The target is a bacterial nucleotidyltransferase.

Target sequence: MALRQEILSTLKQAKNALTDRYGIQALALFGSYSREDANTDSDVDILVELKSPIGIRFIDLADELETLLHRKVDLVSRNGIKPKYFASIERDLIYV

Starting binder sequence: DDVEEVLISLFYKLARFIKENKKKLTKEQIKFILSAFIDVLDAADEEDDDDDDDDAFSKKSKFFEKRSVLLDYLEELQQQ

In silico complex, binder last:
Amino acid sequence: MALRQEILSTLKQAKNALTDRYGIQALALFGSYSREDANTDSDVDILVELKSPIGIRFIDLADELETLLHRKVDLVSRNGIKPKYFASIERDLIYV
Amino acid sequence: DDVEEVLISLFYKLARFIKENKKKLTKEQIKFILSAFIDVLDAADEEDDDDDDDDAFSKKSKFFEKRSVLLDYLEELQQQ
Repeated sequence: MALRQEILSTLKQAKNALTDRYGIQALALFGSYSREDANTDSDVDILVELKSPIGIRFIDLADELETLLHRKVDLVSRNGIKPKYFASIERDLIYV
Repeated sequence: DDVEEVLISLFYKLARFIKENKKKLTKEQIKFILSAFIDVLDAADEEDDDDDDDDAFSKKSKFFEKRSVLLDYLEELQQQ
């Protein structure tokens, strides 16, 4: 519980700067950290919606999030996922 | 499933390697590496298509998303 709120607070605080640099339309936490069933080796699953493709800077965004959260991040682009996968994670999404 | 985790980990390692070594690699070398990895992702997706299990959608979606990121990078290289 405290960990999930810490992650969400960090993302909320960083969202404006990240949006300015990368063109973010939406940013959300999902997966085991959102459900609060993560272990110490779990990646933080973050969904991002981008206004337009950012190419290799996608990795820069992921690295920046890892630095902010002090944890491994799996960054997933909303624009690139199939409808069935989105449906499977939709209940876990917490937008910031 | 272990295969999916390995492929996602490899995606990040490969992309970081290319980014850190961009000046040492030619555009053609980068395009070849990205295309080869896209082929690996496509081959993994084809094996999942032979599976009647609906849970295969999760594997395909993650591979497809990473494939999309690689394609975006290829397009970025064309503009240089």

All structures and binding changes here are computed predictions, not measurements.

## Design 1: position 11

The binder's Phe11 rests against target Ile59, so what happens with lysine in place of Phe11?

Predicted affinity falls sharply, and no reliable bound arrangement emerges. A charged side chain is probably a poor partner for the hydrophobic isoleucine. The starting binder remains the parent sequence.

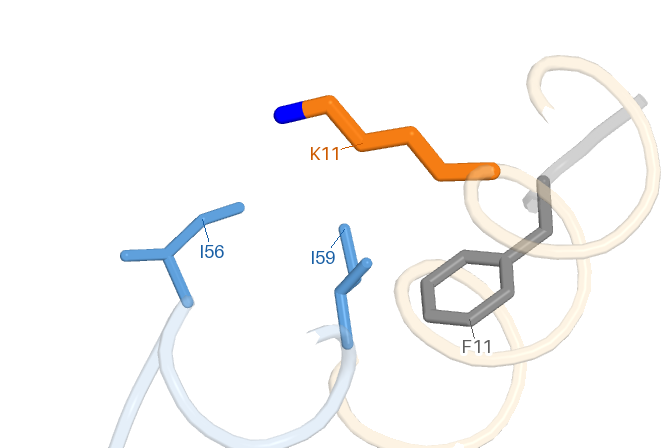
Lysine (orange) in place of Phe11 (gray), with target Ile56 and Ile59 in blue. Dashes in these pictures mark polar contacts in a single prediction; the text goes by what most predictions agree on, which may be fewer bonds.

## Design 2: positions 11 and 65

What about leucine in place of Phe11, beside target Ile59, with aspartate in place of Glu65? The glutamate lies against target Val76, Ser77, Gly80 and Ile81 and hydrogen-bonds to the Ser77 backbone.

This design is expected to be a much weaker binder, and its placement is uncertain. Both changes keep the general chemistry but shorten the side chain, so reach may matter at either position.

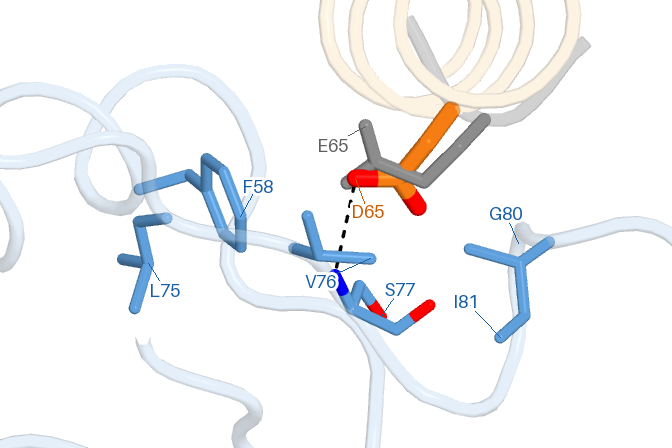
Aspartate in place of Glu65, with target Val76, Ser77, Gly80 and Ile81.

## Design 3: positions 62 and 64

The binder's Lys62 forms a salt bridge with target Asp74, and its Phe64 leans on target Lys82. What comes of histidine in place of Lys62 and leucine in place of Phe64?

Predicted affinity is about the same, so the parent sequence stays. Histidine hydrogen-bonds to target Asp74 and Tyr85 and rests against that tyrosine, while leucine only grazes Lys82. Gains and losses may cancel.

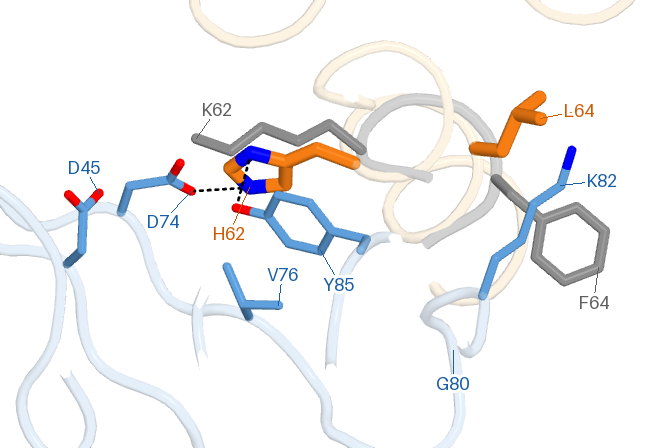
Histidine in place of Lys62 and leucine in place of Phe64, with target Asp74, Lys82 and Tyr85.

## Design 4: positions 15 and 50

How does the binder fare with glycine in place of both Ala15, which touches target Ile59, and Asp50, a loop residue with no lasting target contact?

The modelled interface improves, and both changes are carried forward. Gly15 only brushes target Ile56 and Ile59, but the binder's Tyr12 now meets target Ala62. Losing a methyl group might let the helix settle differently, though the loop change could also contribute.

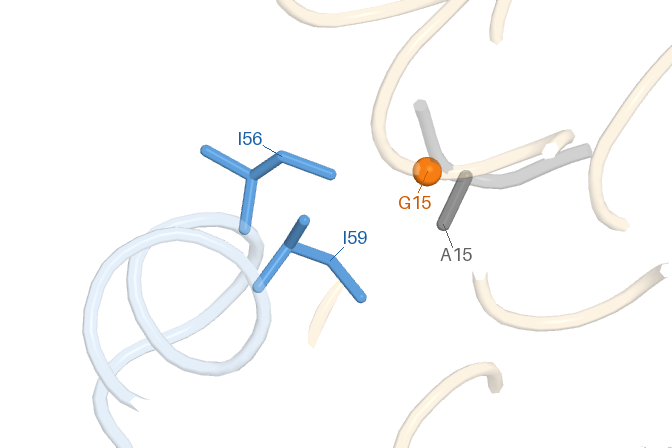
Glycine in place of Ala15, with target Ile56 and Ile59.

## Design 5: positions 61 and 65

What follows from leucine in place of Ser61 and tyrosine in place of Glu65? The serine touches target Tyr85; the glutamate contacts target Val76, Gly80 and Ile81 and bonds to the Ser77 backbone.

The modelled interface deteriorates greatly, leaving no dependable picture of the complex. A bulky ring may not fit where glutamate reaches the backbone, but leucine's share cannot be separated.

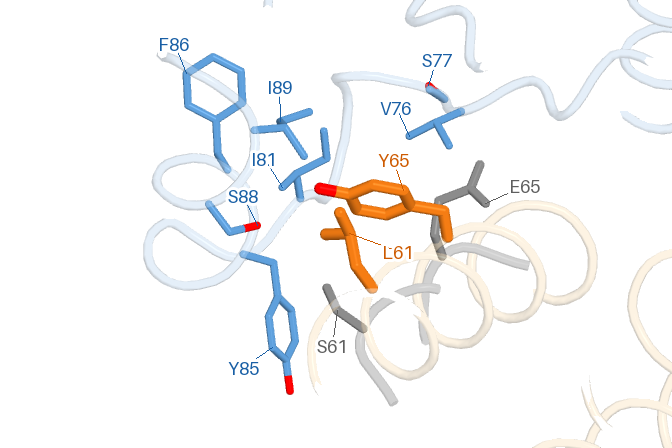
Tyrosine in place of Glu65 and leucine in place of Ser61, with target Val76, Ser77, Ile81 and Tyr85.

## Design 6: positions 12 and 64

The binder's Tyr12 touches target Ile59, Ala62 and Asp74, hydrogen-bonding to Asp74 and the Leu75 backbone, while its Phe64 meets target Lys82. What do leucine in place of Tyr12 and glutamate in place of Phe64 do?

Predicted affinity falls steeply, and the binder cannot be placed with confidence. Leucine cannot make tyrosine's side-chain hydrogen bonds, a plausible cause, although the ring at position 64 is lost too.

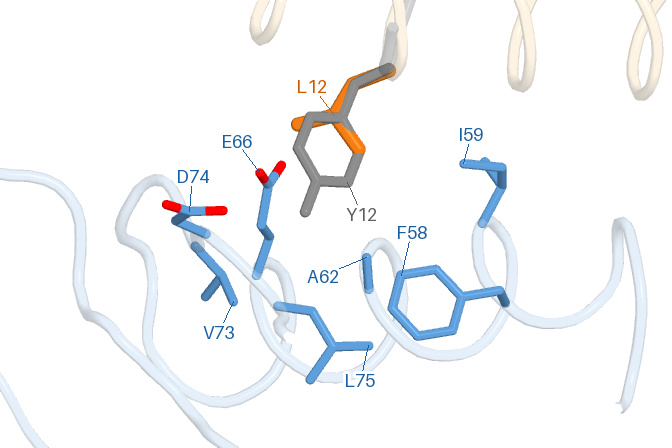
Leucine in place of Tyr12, with target Ile59, Ala62, Asp74 and Leu75.

## Design 7: positions 8 and 73

What is the effect of glutamate in place of Ile8, which grazes target Asp74, with leucine in place of Tyr73, which lies on target Gly55 and Ile56?

A far weaker binder is expected, with no trustworthy bound position. The new glutamate may repel Asp74, or the branched leucine may fit its patch poorly.

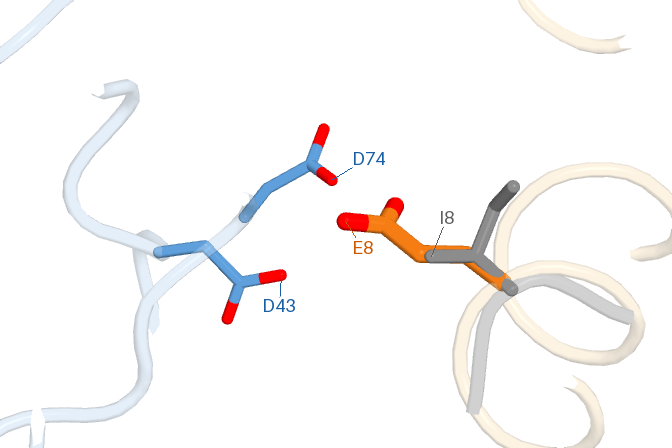
Glutamate in place of Ile8, with target Asp43 and Asp74.

## Design 8: positions 19 and 68

The binder's Lys19 pairs with target Asp60, and its Ser68 just reaches target Gly80. What happens with arginine in place of Lys19 and histidine in place of Ser68?

Predicted affinity rises, and both changes join the parent sequence. Arginine forms salt bridges with target Asp60 and Asp63, and histidine sits more fully against Gly80. Arginine's broad charged group, histidine's extra bulk, or both may help.

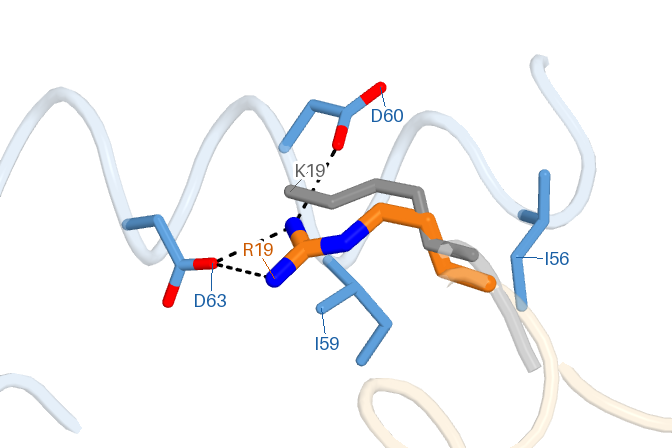
Arginine in place of Lys19, with target Asp60 and Asp63.

## Design 9: position 19

What does glutamine do in place of Arg19, the partner of target Asp60 and Asp63?

The modelled interface deteriorates, so arginine stays. Glutamine touches target Ile56 and hydrogen-bonds to Asp60, but the salt bridges are gone. This lone change suggests that the acidic patch prefers a positive charge.

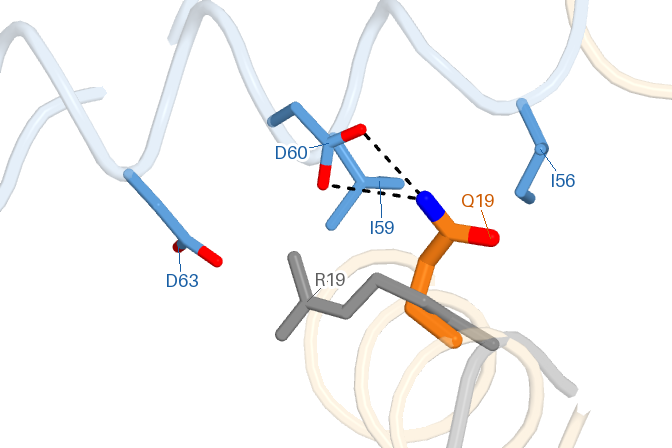
Glutamine in place of Arg19, with target Ile56, Asp60 and Asp63.

## Design 10: positions 45 and 73

The binder's Asp45 forms a salt bridge with target Lys82, and its Tyr73 covers target Gly55 and Ile56. What comes of leucine in place of Asp45 and methionine in place of Tyr73?

This is expected to be a much stronger binder, and it becomes the parent sequence. Leucine makes no steady target contact, while methionine keeps tyrosine's partners and adds target Ile59. The binder's Phe57 gains contact with target Tyr85, and its Glu76 meets target Gly55 and bonds to the Ile56 backbone. Flexible methionine may fit this hydrophobic patch better, but neither change is tested alone.

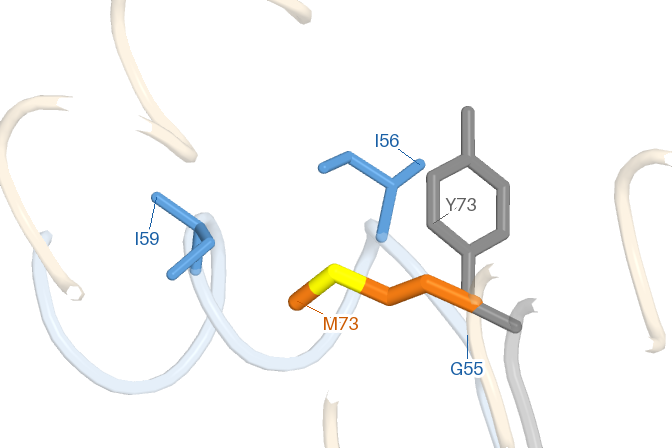
Methionine in place of Tyr73, with target Gly55, Ile56 and Ile59.

## Design 11: position 61

What about methionine in place of Ser61, a small residue against target Tyr85?

The modelled interface improves, and methionine is kept. It reaches target Phe30, Ile81, Tyr85 and Ile89, apparently filling a hydrophobic pocket that serine leaves open. The binder's Lys60 and Phe64 also gain contact with target Tyr85, while its Glu65 loses target Ile81. The earlier leucine here came with a change at position 65, so it is no clean comparison.

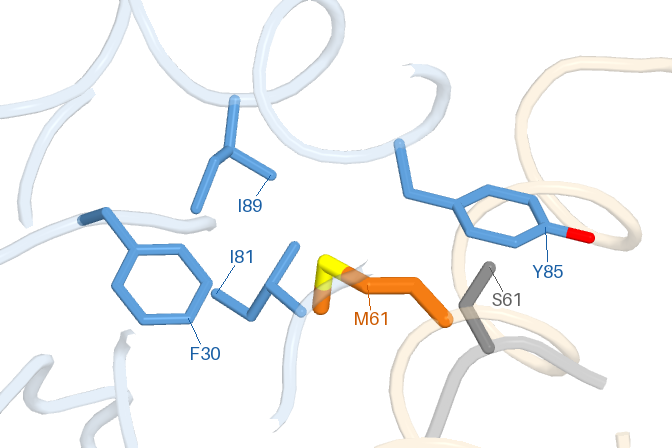
Methionine in place of Ser61, with target Phe30, Ile81, Tyr85 and Ile89.

## Design 12: positions 19 and 62

How do glutamine in place of Arg19 and arginine in place of Lys62 combine? Arg19 pairs with target Asp60 and Asp63, and Lys62 with target Asp45 and Asp74.

Predicted affinity barely moves, and neither change is kept. Glutamine again touches target Ile56 and bonds to Asp60, while Arg62 retains lysine's salt bridges. Since glutamine alone was unfavorable earlier, Arg62 may compensate, though its contacts do not show how.

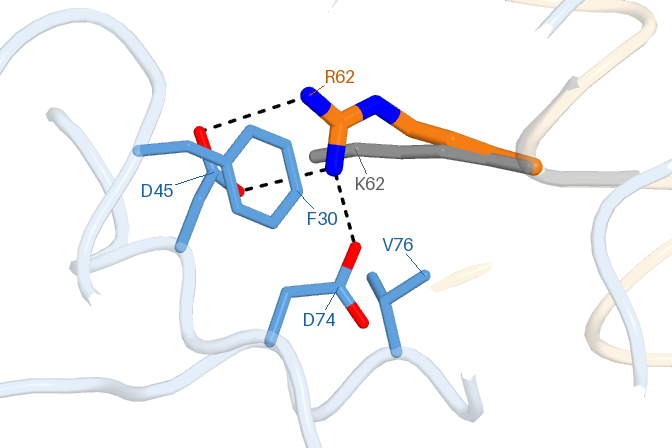
Arginine in place of Lys62, with target Asp45 and Asp74.

## Design 13: positions 19 and 76

The binder's Arg19 bridges target Asp60 and Asp63; its Glu76 touches target Gly55 and bonds to the Ile56 backbone. What results from phenylalanine in place of Arg19 and glutamine in place of Glu76?

A weaker binder is expected. Phenylalanine trades the salt bridges for contact with Ile56, and glutamine keeps Gly55 but loses the backbone bond. Either loss could be responsible.

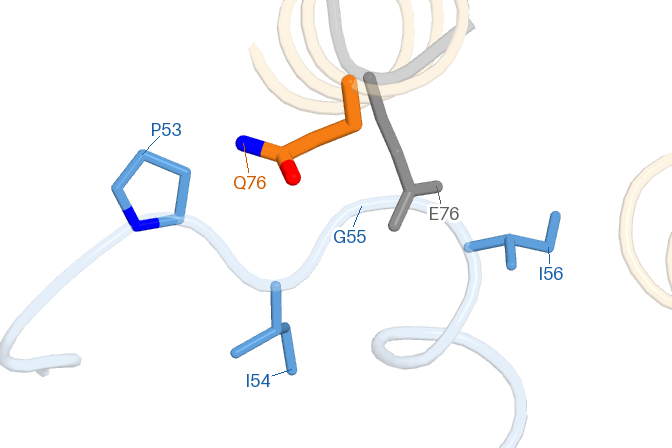
Glutamine in place of Glu76, with target Gly55 and Ile56.

## Design 14: positions 60 and 69

What happens with valine in place of Lys60, against target Tyr85, and glutamate in place of Val69, against target Phe58?

The modelled interface holds about level, and the parent sequence stands. Both contacts persist. The binder's Glu69 and Glu65 gain hydrogen bonds to target Ser77, though Glu65 loses its packing there, and the binder's Asp72 bonds to the target's Gly55 backbone. The new bonds may only repay the cost of taking polar groups out of water.

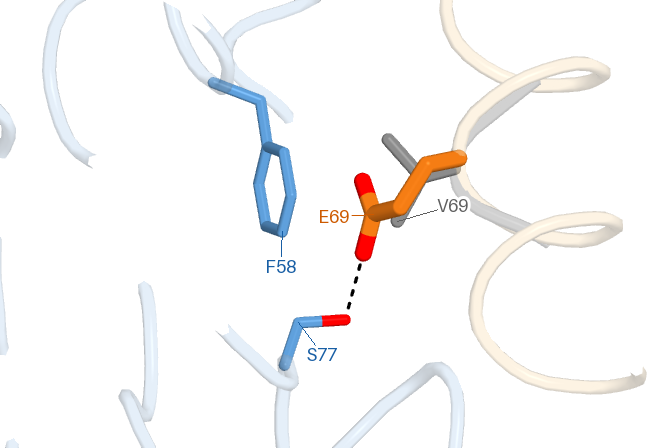
Glutamate in place of Val69, with target Phe58 and Ser77.

## Design 15: positions 57 and 66

What do leucine in place of Phe57 and arginine in place of Lys66 bring? The phenylalanine lies across target Lys84, Tyr85 and Ser88; the lysine pairs with target Asp74 and bonds to the Leu75 backbone.

Predicted affinity falls. Leucine loses Lys84, while arginine keeps both of lysine's interactions. The contacts offer no clear explanation, though arginine's larger tip might fit less comfortably.

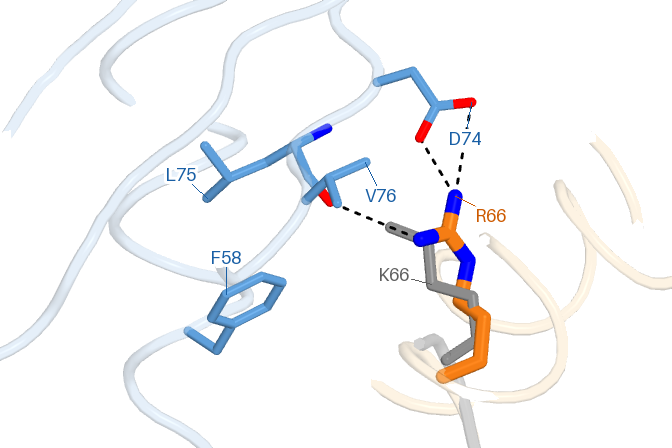
Arginine in place of Lys66, with target Asp74 and Leu75.

## Design 16: positions 64 and 73

The binder's Phe64 touches target Lys82 and Tyr85, and its Met73 touches target Gly55, Ile56 and Ile59. How does it fare with tyrosine in place of Phe64 and glutamine in place of Met73?

The modelled interface deteriorates. Tyrosine keeps the same neighbors, but glutamine loses Ile59. A polar amide probably suits the isoleucines less well, although tyrosine's hydroxyl may also matter.

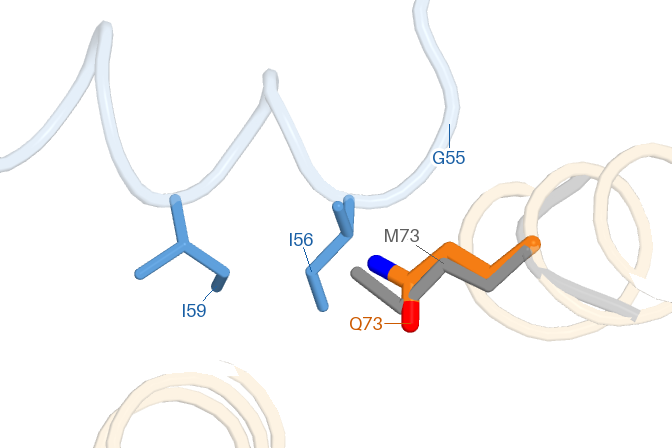
Glutamine in place of Met73, with target Gly55, Ile56 and Ile59.

## Design 17: position 57

What is the effect of glutamine in place of Phe57, whose ring meets target Lys84, Tyr85 and Ser88?

Predicted affinity is essentially unchanged, and phenylalanine stays. Glutamine touches only Tyr85, suggesting that the ring's other contacts add little.

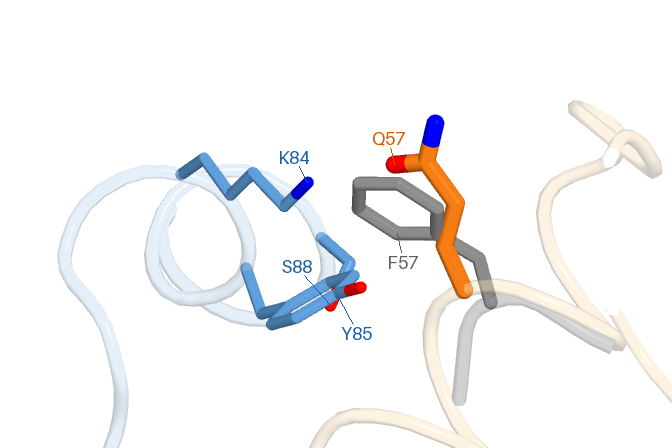
Glutamine in place of Phe57, with target Lys84, Tyr85 and Ser88.

## Design 18: positions 57 and 66

What follows from valine in place of Phe57, beside target Lys84, Tyr85 and Ser88, with alanine in place of Lys66, which holds target Asp74 and the Leu75 backbone?

The design is expected to be a far weaker binder. Valine keeps only Tyr85, and alanine has no lasting contact. The binder's Tyr12 also loses target Asp74, and its Glu65 shifts from target Gly80 toward Phe58. Because position 57 tolerates glutamine, losing the lysine is the likelier cause.

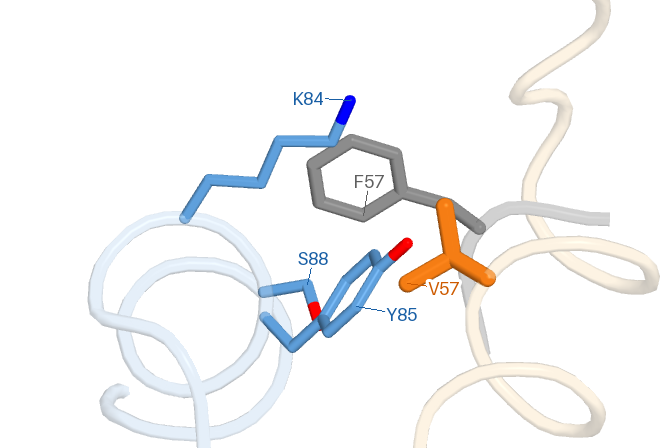
Valine in place of Phe57, with target Lys84, Tyr85 and Ser88.

## Design 19: positions 18 and 47

What about valine in place of Ile18, which touches target Ile56, with alanine in place of Glu47, a loop residue without a steady target partner?

The modelled interface is much the same, and neither change is adopted. Valine still reaches Ile56 and alanine finds no partner, which probably explains the indifference.

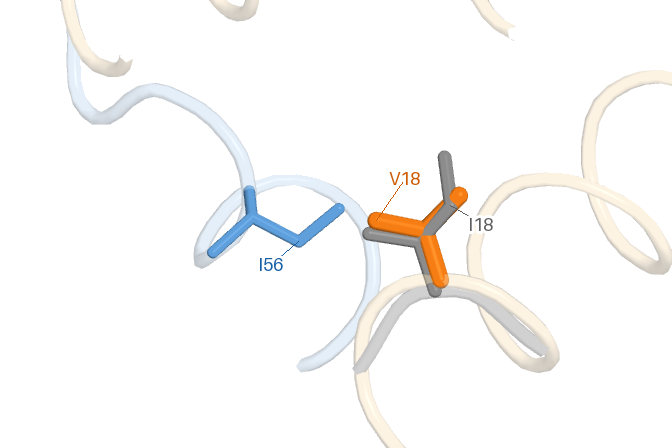
Valine in place of Ile18, with target Ile56.

## What the predictions favor

The best overall is design 11, expected to be a much stronger binder than the start. It carries Gly15, Arg19, Leu45, Gly50, Met61, His68 and Met73.

Final binder sequence: DDVEEVLISLFYKLGRFIRENKKKLTKEQIKFILSAFIDVLDAALEEDDGDDDDDAFSKKMKFFEKRHVLLDMLEELQQQ

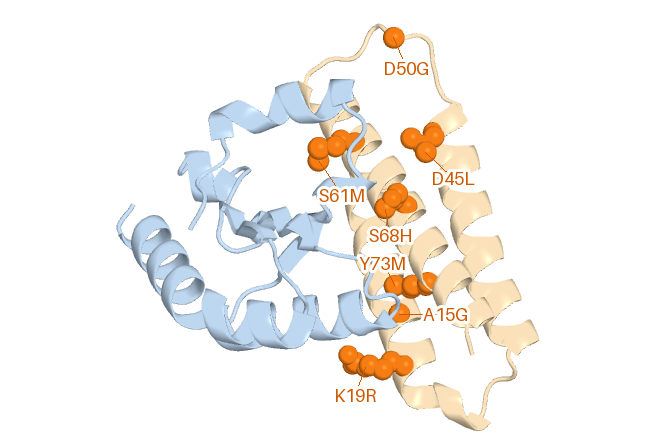
The final complex, with the target pale blue, the binder pale orange and the changed side chains as orange spheres.

The predictions favor a binder whose first and third helices cover the target's hydrophobic patches. That means methionine at binder position 61 for target Phe30, Ile81, Tyr85 and Ile89, phenylalanine at 11 for target Phe58 and Ile59, and probably methionine at 73 for target Ile56 and Ile59.

They also favor positive charge opposite the target's acids and hydrogen bonds to its backbone. The binder's Arg19 suits target Asp60 and Asp63, alongside its untested Arg16, which pairs with target Asp63 and Glu66. Judging from paired changes, the binder should keep Tyr12 and Lys66 for target Asp74 and Leu75, and Glu65 for target Ser77.

Binder positions 18, 47, 57, 60, 62 and 69 appear more forgiving. The predictions disfavor lysine at 11 and a neutral residue at 19 and, less certainly, an acid at 8, a shorter or bulkier residue at 65, a small one at 66 and a polar amide at 73.